# Nanobody mutations at the YpaA interface

Target, the uncharacterized protein YpaA of Lactococcus lactis subsp. lactis: MTILTIILSLLVALEFFYIMYLETFATSSKTTSRVFNMGKEELERSSVQTLFKNQGIYNGLIGLGLIYAIFFSSAQLEIVRLLLIYIILVALYGSLTSNKKIILTQGGLAILALISSFF

Starting nanobody and first template, numbered sequentially: EVQLVESGGGLVQAGGSLRLFCAASGFSVSKYATAWLRQAPGKRREWVADIDPRGSPEYADSVKDRFTISRDNAKNTVSLQMNSLKPEDTAIYFCARGELTYGPYQFLPVFKFDYWGQGTQVTVSS

Predicted structure:
């Protein structure tokens, strides 16, 4: 992998760790309210608290998977591409079914990293 | 047109009971979540209770065991029975519709409040 692809993939991992932090560890914070466009009264619901904390772990594990691929895997490029494609496809579905901006907010860095992996 | 109209507010003494009603139009209360929220003078609006499309209720800790939310699909109304009222329950009570939405980085939808009623005043005197 080129240094550019490594840097972009690390930025994707940091993005997903930050999201895990917001969802799992700072669920009711003002930043979480702004980032997810959810009112504090919506986030205070116990069912939302449970859901957000759990899904944050899923997002954080994507970031961890990228770290593993970059630093600890002999199939470095293959695993990185798999995870980036996963991120992009999930963001594409969300943009088609919910908010068009999701492809950019969730998948933008992953698109750049994936494209860079072919050079 | 989606509308929510609250009614049943008034003045009641501490320890008393009051029943609020939310009349919904333009949508079915069986297909959306419906919530009660309240705003006391000088305070942020807070969530009180909700009922999801399956009829499953959820309550804030401050009103648990005193308030009961229920839904009448035939009348397309949601009601809030408020028992053992305290002066701290004094607020404007709002009815809101919750629509399932997906946001970025979410694997499951959550209810986001998209339509609000005008509110009904509840005053609990000591």
């Amino acid at each position: 992998m080129t240094i550019l692809t490594i840097i972009l993939s690390l930025l994707v991992a940091l993005e997903f760790f930050y999201i895990m932090y917001l969802e799992t560890f700072a669920t009711s914070s003002k930043t979480t309210s702004r980032v997810f466009n959810m009112g504090k009264e919506e986030l205070e619901r116990s069912s939302v608290q449970t859901l957000f904390k759990n899904q944050g772990i899923y997002n954080g594990l994507i970031g961890l998977g990228l770290i593993y691929a970059i630093f600890f895997s002999s199939a470095q490029l293959e695993i990185v591409r798999l995870l980036l494609i996963y991120i992009i496809l999930v963001a594409l579905y969300g943009s088609l079914t919910s908010n068009k901006k999701i492809i950019l907010t969730q998948g933008g860095l992953a698109i750049l990293a994936l494209i860079s992996s072919f050079f | 047109e989606v509308q929510l109209v609250e009614s049943g507010g008034g003045l009641v003494q501490a320890g008393g009971s009051l029943r609020l009603f939310c009349a919904a139009s333009g949508f079915s209360v069986s297909k959306y979540a419906t919530a009660w929220l309240r705003q006391a003078p000088g305070k942020r609006r807070e969530w009180v209770a909700d009922i999801d499309p399956r009829g499953s209720p959820e309550y804030a800790d401050s009103v648990k065991d005193r308030f009961t939310i229920s839904r009448d699909n035939a009348k397309n109304t949601v009601s809030l029975q408020m028992n053992s009222l305290k002066p701290e329950d004094t607020a404007i009570y709002f009815c809101a519709r919750g629509e399932l939405t997906y946001g970025p980085y979410q694997f499951l939808p959550v209810f986001k409040f998209d339509y609000w009623g005008q509110g009904t005043q509840v005053t609990v005197s000591s």

All structures and outcomes here were predicted by computer, and none was checked by experiment.

## CDR3 and its CDR2 neighbour

The first mutant combined Tyr105→Arg, Phe111→Glu and Phe113→Tyr in the binder's CDR3. Tyr105 had nestled among target Phe16, Ile19 and Phe36 and hydrogen-bonded to target Glu15. Phe111 had rested on target Arg45, and Phe113 on target Glu41 and Glu42. Predicted affinity was far lower, and no reliable complex emerged. A charge in place of the ring at 105 probably suited that largely hydrophobic pocket poorly, although no mutation was tested alone.

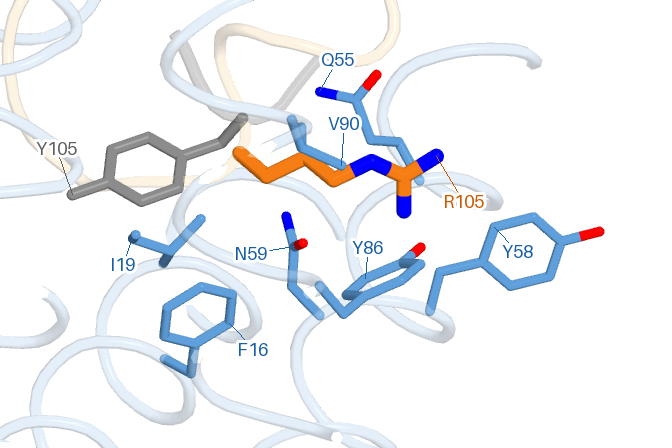
Tyr105→Arg near target Phe16, Ile19 and Asn59, with the old side chain gray, the new one orange and target residues blue. The close-ups each come from a single predicted structure, whose polar contacts are dashed; a bond that most other predictions lack is treated as absent in the text.

Next came Phe107→Asn, Leu108→Phe and Phe111→Tyr, replacing residues that touched target Tyr58, Leu51 and Arg45, respectively. The set was expected to hurt binding. Asn107 hydrogen-bonded to target Val90 and Gln106, Phe108 spread onto target Phe52 and Gln55, and Tyr111 kept the old contact. However, binder Tyr105 lost its bond to target Glu15, suggesting that the loop had shifted at a cost.

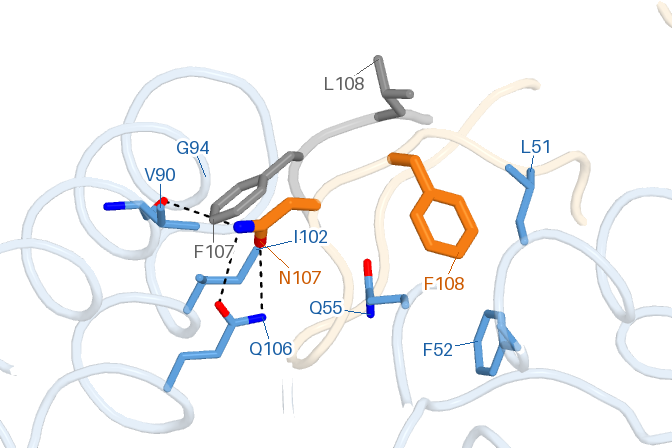
Phe107→Asn and Leu108→Phe near target Leu51, Phe52 and Val90, with the old binder laid onto the new pose.

Tyr102→Gln, Pro104→Asp and Tyr105→Trp changed the pocket residue and two neighbours that had contacted target Ser98 and Ile102. This mutant had lower predicted affinity. Trp105 still occupied the pocket and bonded to target Glu15, Gln102 lay against target Ser98, and Asp104 met target Phe36 and Asn37. Binder Phe107 lost its contacts with target Gln55 and Tyr58, so the loop may have paid for accommodating the new residues.

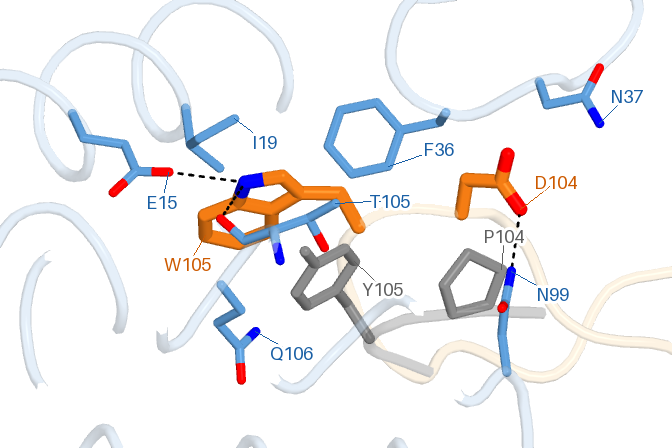
Tyr105→Trp and Pro104→Asp near target Glu15, Phe36 and Asn37, with the old binder laid onto the new pose.

Phe107→His, Lys112→His and Phe113→Arg altered the binder's contacts with target Tyr58, Asn37, Glu41 and Glu42. Predicted affinity fell. His107 hydrogen-bonded to target Asn59, and His112 to target Asn37. Arg113 formed a salt bridge with target Glu42 but sat near the like charge of target Arg45. That repulsion, along with lost bonds between binder Glu58 and target Ser47, may have outweighed the gains.

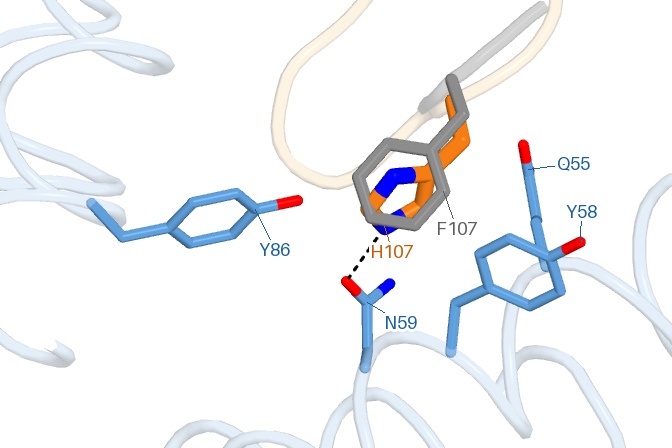
Phe107→His beside target Gln55, Tyr58 and Asn59.

Glu58→Gly in CDR2 was tried with Pro109→Val and Phe113→Arg. Glu58 had paired with target Arg45 and bonded to target Ser46 and Ser47, Pro109 had grazed target Leu51, and Phe113 had covered target Glu41 and Glu42. Together the mutations were expected to hurt greatly. The binder could not be placed with confidence, so contacts offered no explanation, though adding glycine and removing proline could have loosened both loops.

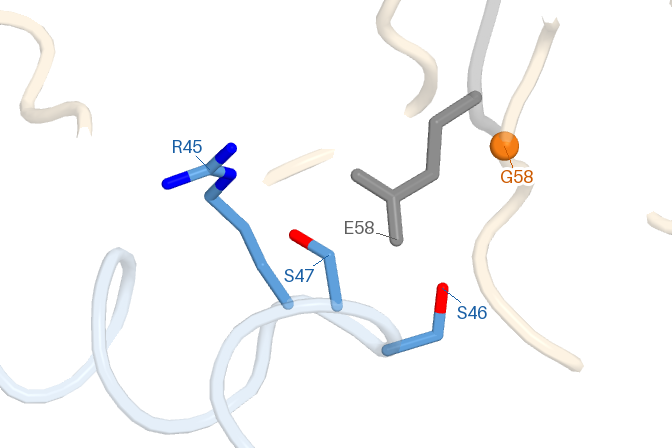
Glu58→Gly beside target Arg45, Ser46 and Ser47.

Tyr105→Asn, Phe111→Glu and Phe113→His replaced the rings that filled the pocket and lay on target Arg45, Glu41 and Glu42. The result was a much lower predicted affinity, with no dependable binding mode. Asparagine was probably too small and polar to stand in for tyrosine, but the other mutations may have contributed.

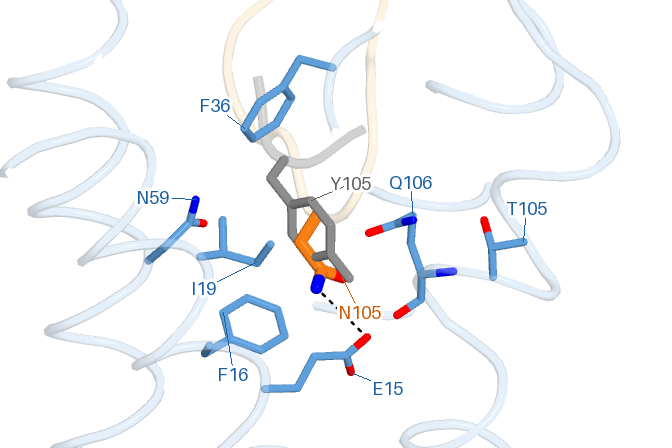
Tyr105→Asn among target Glu15, Phe16, Ile19 and Phe36.

Another mutant carried Gly103→Met, Leu108→Trp and Lys112→Tyr. Gly103 had only brushed target Ile102, Leu108 had leaned on target Leu51, and Lys112 on target Asn37 and Glu42. Predicted affinity was lower than the template's. Met103 reached target Met38, Trp108 extended to target Gln55 and Tyr58, and Tyr112 stayed on target Glu42. The added bulk may have displaced the binder, since its framework Arg45 and its Phe113 both lost interactions with target Glu41.

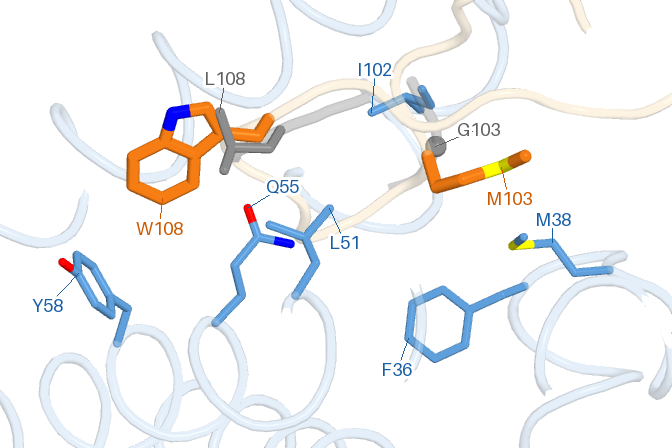
Leu108→Trp and Gly103→Met near target Met38, Leu51, Gln55 and Tyr58.

Gly103→Pro, Phe107→Asn and Phe111→Asp replaced the glycine near target Ile102 and the rings on target Tyr58 and Arg45. Predicted affinity was higher, and this mutant became the template. Pro103 settled against target Phe36, Met38 and Phe52, Asn107 lay on target Gln55, and Asp111 formed a salt bridge with target Arg45. Binder Gln106 also gained a hydrogen bond to target Glu23. A stiffer loop and better charge pairing were plausible reasons, but their shares could not be separated.

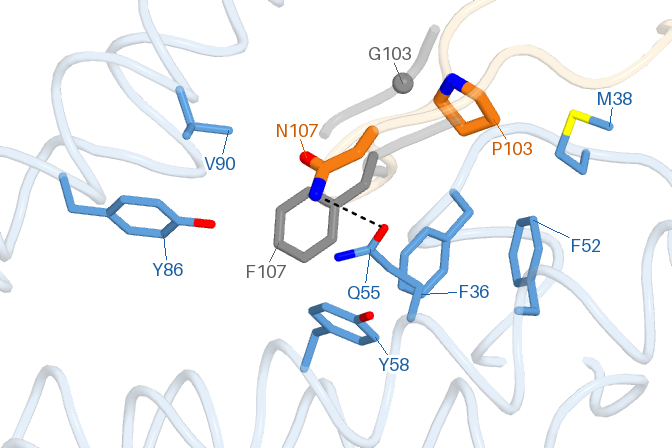
Phe107→Asn and Gly103→Pro near target Phe36, Met38, Phe52 and Gln55.

## Around the CDR3 tip

On this template, Tyr102→Gln, Tyr105→Gln and Gln106→Val were combined. Tyr102 had touched target Thr97 and Ser98, Tyr105 had filled the pocket, and binder Gln106 had contacted target Glu23, Phe52 and Gln55. Predicted affinity dropped sharply, leaving no trustworthy pose. The likely costs were the missing ring at 105 and a valine side chain unable to bond to target Glu23.

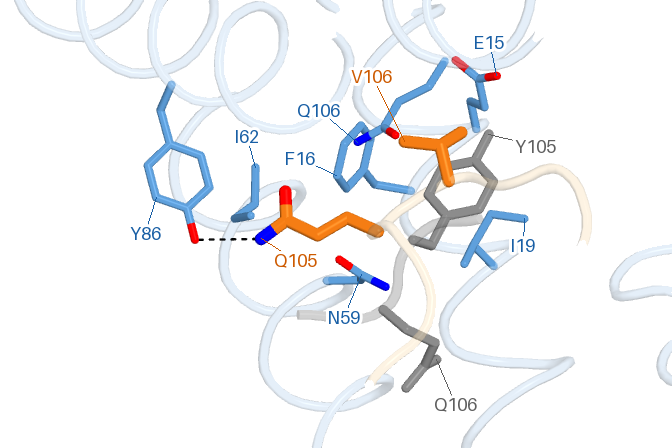
Tyr105→Gln and Gln106→Val near target Glu15, Phe16, Ile19 and Asn59.

Tyr102→Trp, Pro104→Trp and Gln106→Leu revisited two of those sites and the proline lying on target Phe36 and Ile102. This combination was expected to hurt severely. No confident complex formed even with binder Tyr105 present, perhaps because the tryptophans crowded the tip and leucine offered nothing polar to target Glu23.

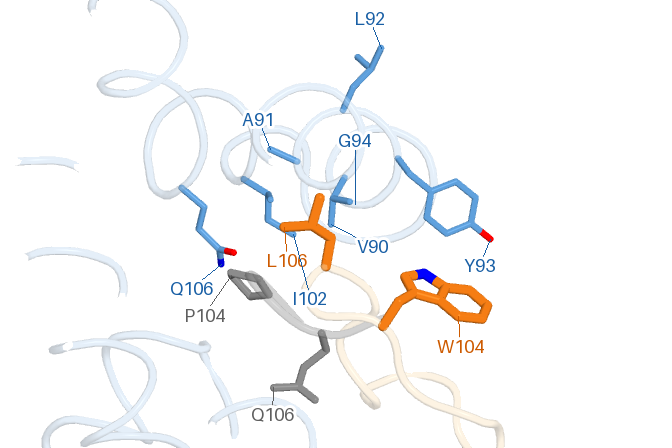
Gln106→Leu and Pro104→Trp near target Val90, Tyr93 and Ile102.

Glu58→Tyr, Tyr102→Gln and Tyr105→Leu changed the binder's partners for target Arg45, target Thr97 and the pocket, respectively. Predicted affinity was far lower, and the binder's placement was uncertain. Leucine, although hydrophobic, lacked tyrosine's ring and hydroxyl, which may explain part of the loss.

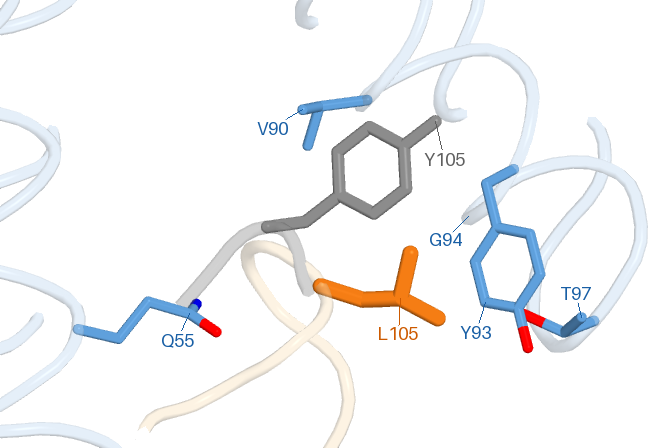
Tyr105→Leu near target Val90, Tyr93 and Thr97, with the old binder laid onto the new pose.

## The rim of the interface

Pro57→Ile changed a CDR2 residue with no lasting target contact. Predicted affinity was essentially unchanged, and the template was kept. Isoleucine did not engage the target either, which probably explained the indifference.

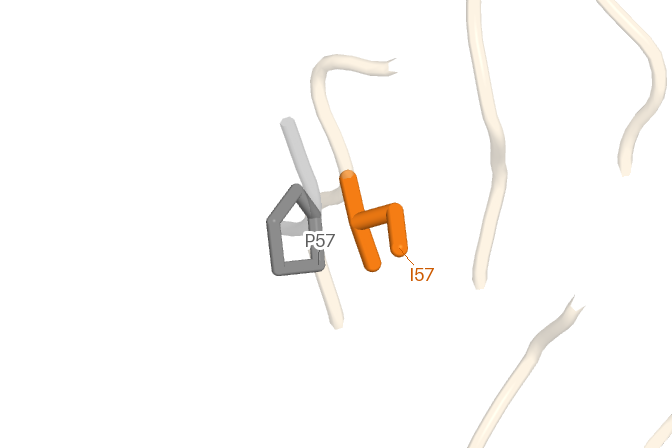
Pro57→Ile, with no target residue close enough to draw.

Thr101→Val swapped a hydroxyl for a methyl on a CDR3 residue that skimmed target Met38 and Ser98. The mutation was expected to help and was carried forward. Val101 made only light contact with target Met38, so contacts did not explain the gain. A nonpolar side chain may simply have suited that spot better.

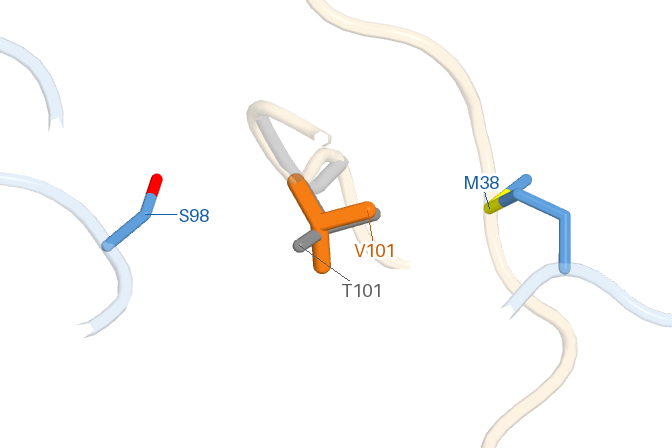
Thr101→Val beside target Met38 and Ser98.

Thr34→Ile in CDR1 and Asp52→Asn in CDR2 accompanied Tyr102→Arg. Of the old residues, only Tyr102 had held a steady contact, through its backbone to target Ser98. Predicted affinity rose, and all three mutations entered the template. Arg102 kept the backbone bond and added a hydrogen bond to target Thr97, a possible source of the gain. Ile34 and Asn52 made no steady contact, though they could have acted indirectly.

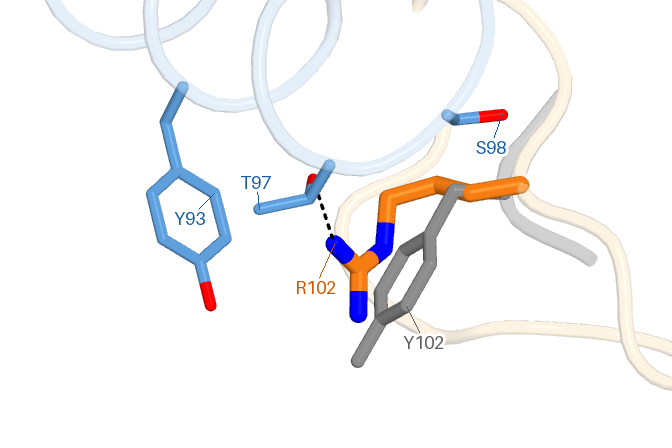
Tyr102→Arg beside target Tyr93, Thr97 and Ser98.

## Polar contacts of CDR2 and CDR3

Asp50→Gln and Glu58→Asn neutralized the CDR2 partners of target Arg45, while Val101→Tyr enlarged the residue beside target Met38. Predicted affinity stayed about level, and the template was retained. Gln50 hydrogen-bonded to target Arg45, Asn58 lost contact, and Tyr101 lay on target Met38 and bonded to the backbone of target Phe36. Gains may have balanced losses, or binder Asp111 may have supplied enough negative charge.

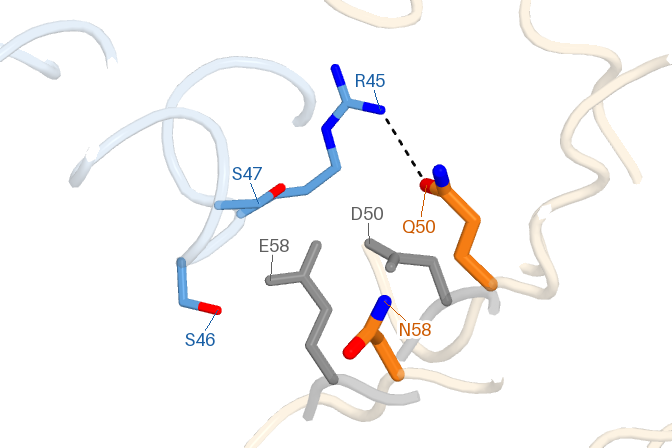
Glu58→Asn and Asp50→Gln beside target Arg45, Ser46 and Ser47.

Arg102→Val, Gln106→Asn and Lys112→Arg replaced residues bonded to target Thr97, Glu23 and Glu42, respectively. These mutations were expected to hurt. Val102 kept only the backbone bond to target Ser98. The shorter Asn106 still reached target Glu23 but left target Phe52, and Arg112 touched target Glu42 without a salt bridge. Several small losses probably added up.

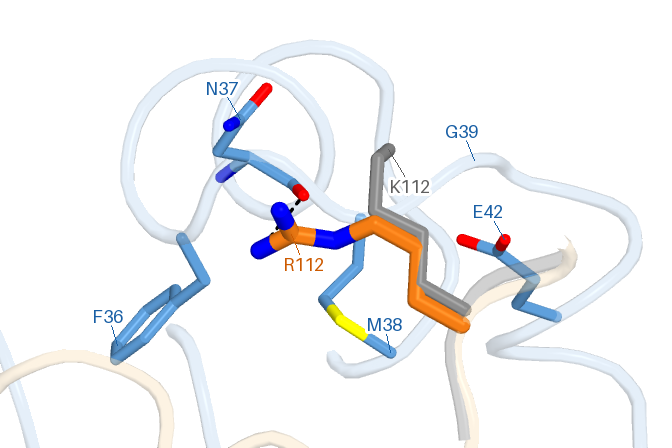
Lys112→Arg near target Asn37, Met38 and Glu42.

## The whole interface

The best design carried Thr34→Ile, Asp52→Asn, Thr101→Val, Tyr102→Arg, Gly103→Pro, Phe107→Asn and Phe111→Asp. Its interface was modelled with confidence, and its predicted affinity was far higher than the starting nanobody's.

Final sequence: EVQLVESGGGLVQAGGSLRLFCAASGFSVSKYAIAWLRQAPGKRREWVADINPRGSPEYADSVKDRFTISRDNAKNTVSLQMNSLKPEDTAIYFCARGELVRPPYQNLPVDKFDYWGQGTQVTVSS

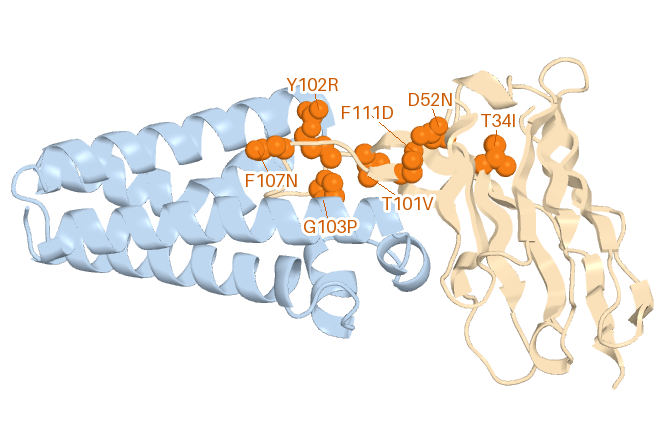
The final complex, with the target pale blue, the binder pale orange and side chains that differ from the start as orange spheres.

The predictions favored a CDR3 anchored by Tyr105, with its ring among target Phe16, Ile19 and Phe36 and a hydrogen bond to target Glu15. Around it they favored proline at 103 against target Phe36 and Met38, glutamine at 106 spanning target Glu23 and Phe52, and asparagine at 107 on target Gln55. Valine suited position 101, and arginine at 102 reached target Thr97. Charges were matched, with binder Asp50, Glu58 and Asp111 around target Arg45, although the first two appeared replaceable. Binder Lys112 paired with target Glu42, on which binder Phe113 also rested. Of the adopted mutations, only Thr101→Val was isolated.

The predictions disfavored every combination that replaced binder Tyr105, Pro104, Gln106, Lys112 or Phe113, or put an aromatic ring at 108. Above all, they argued against a non-aromatic residue at 105 and against gaining new contacts at the expense of existing ones.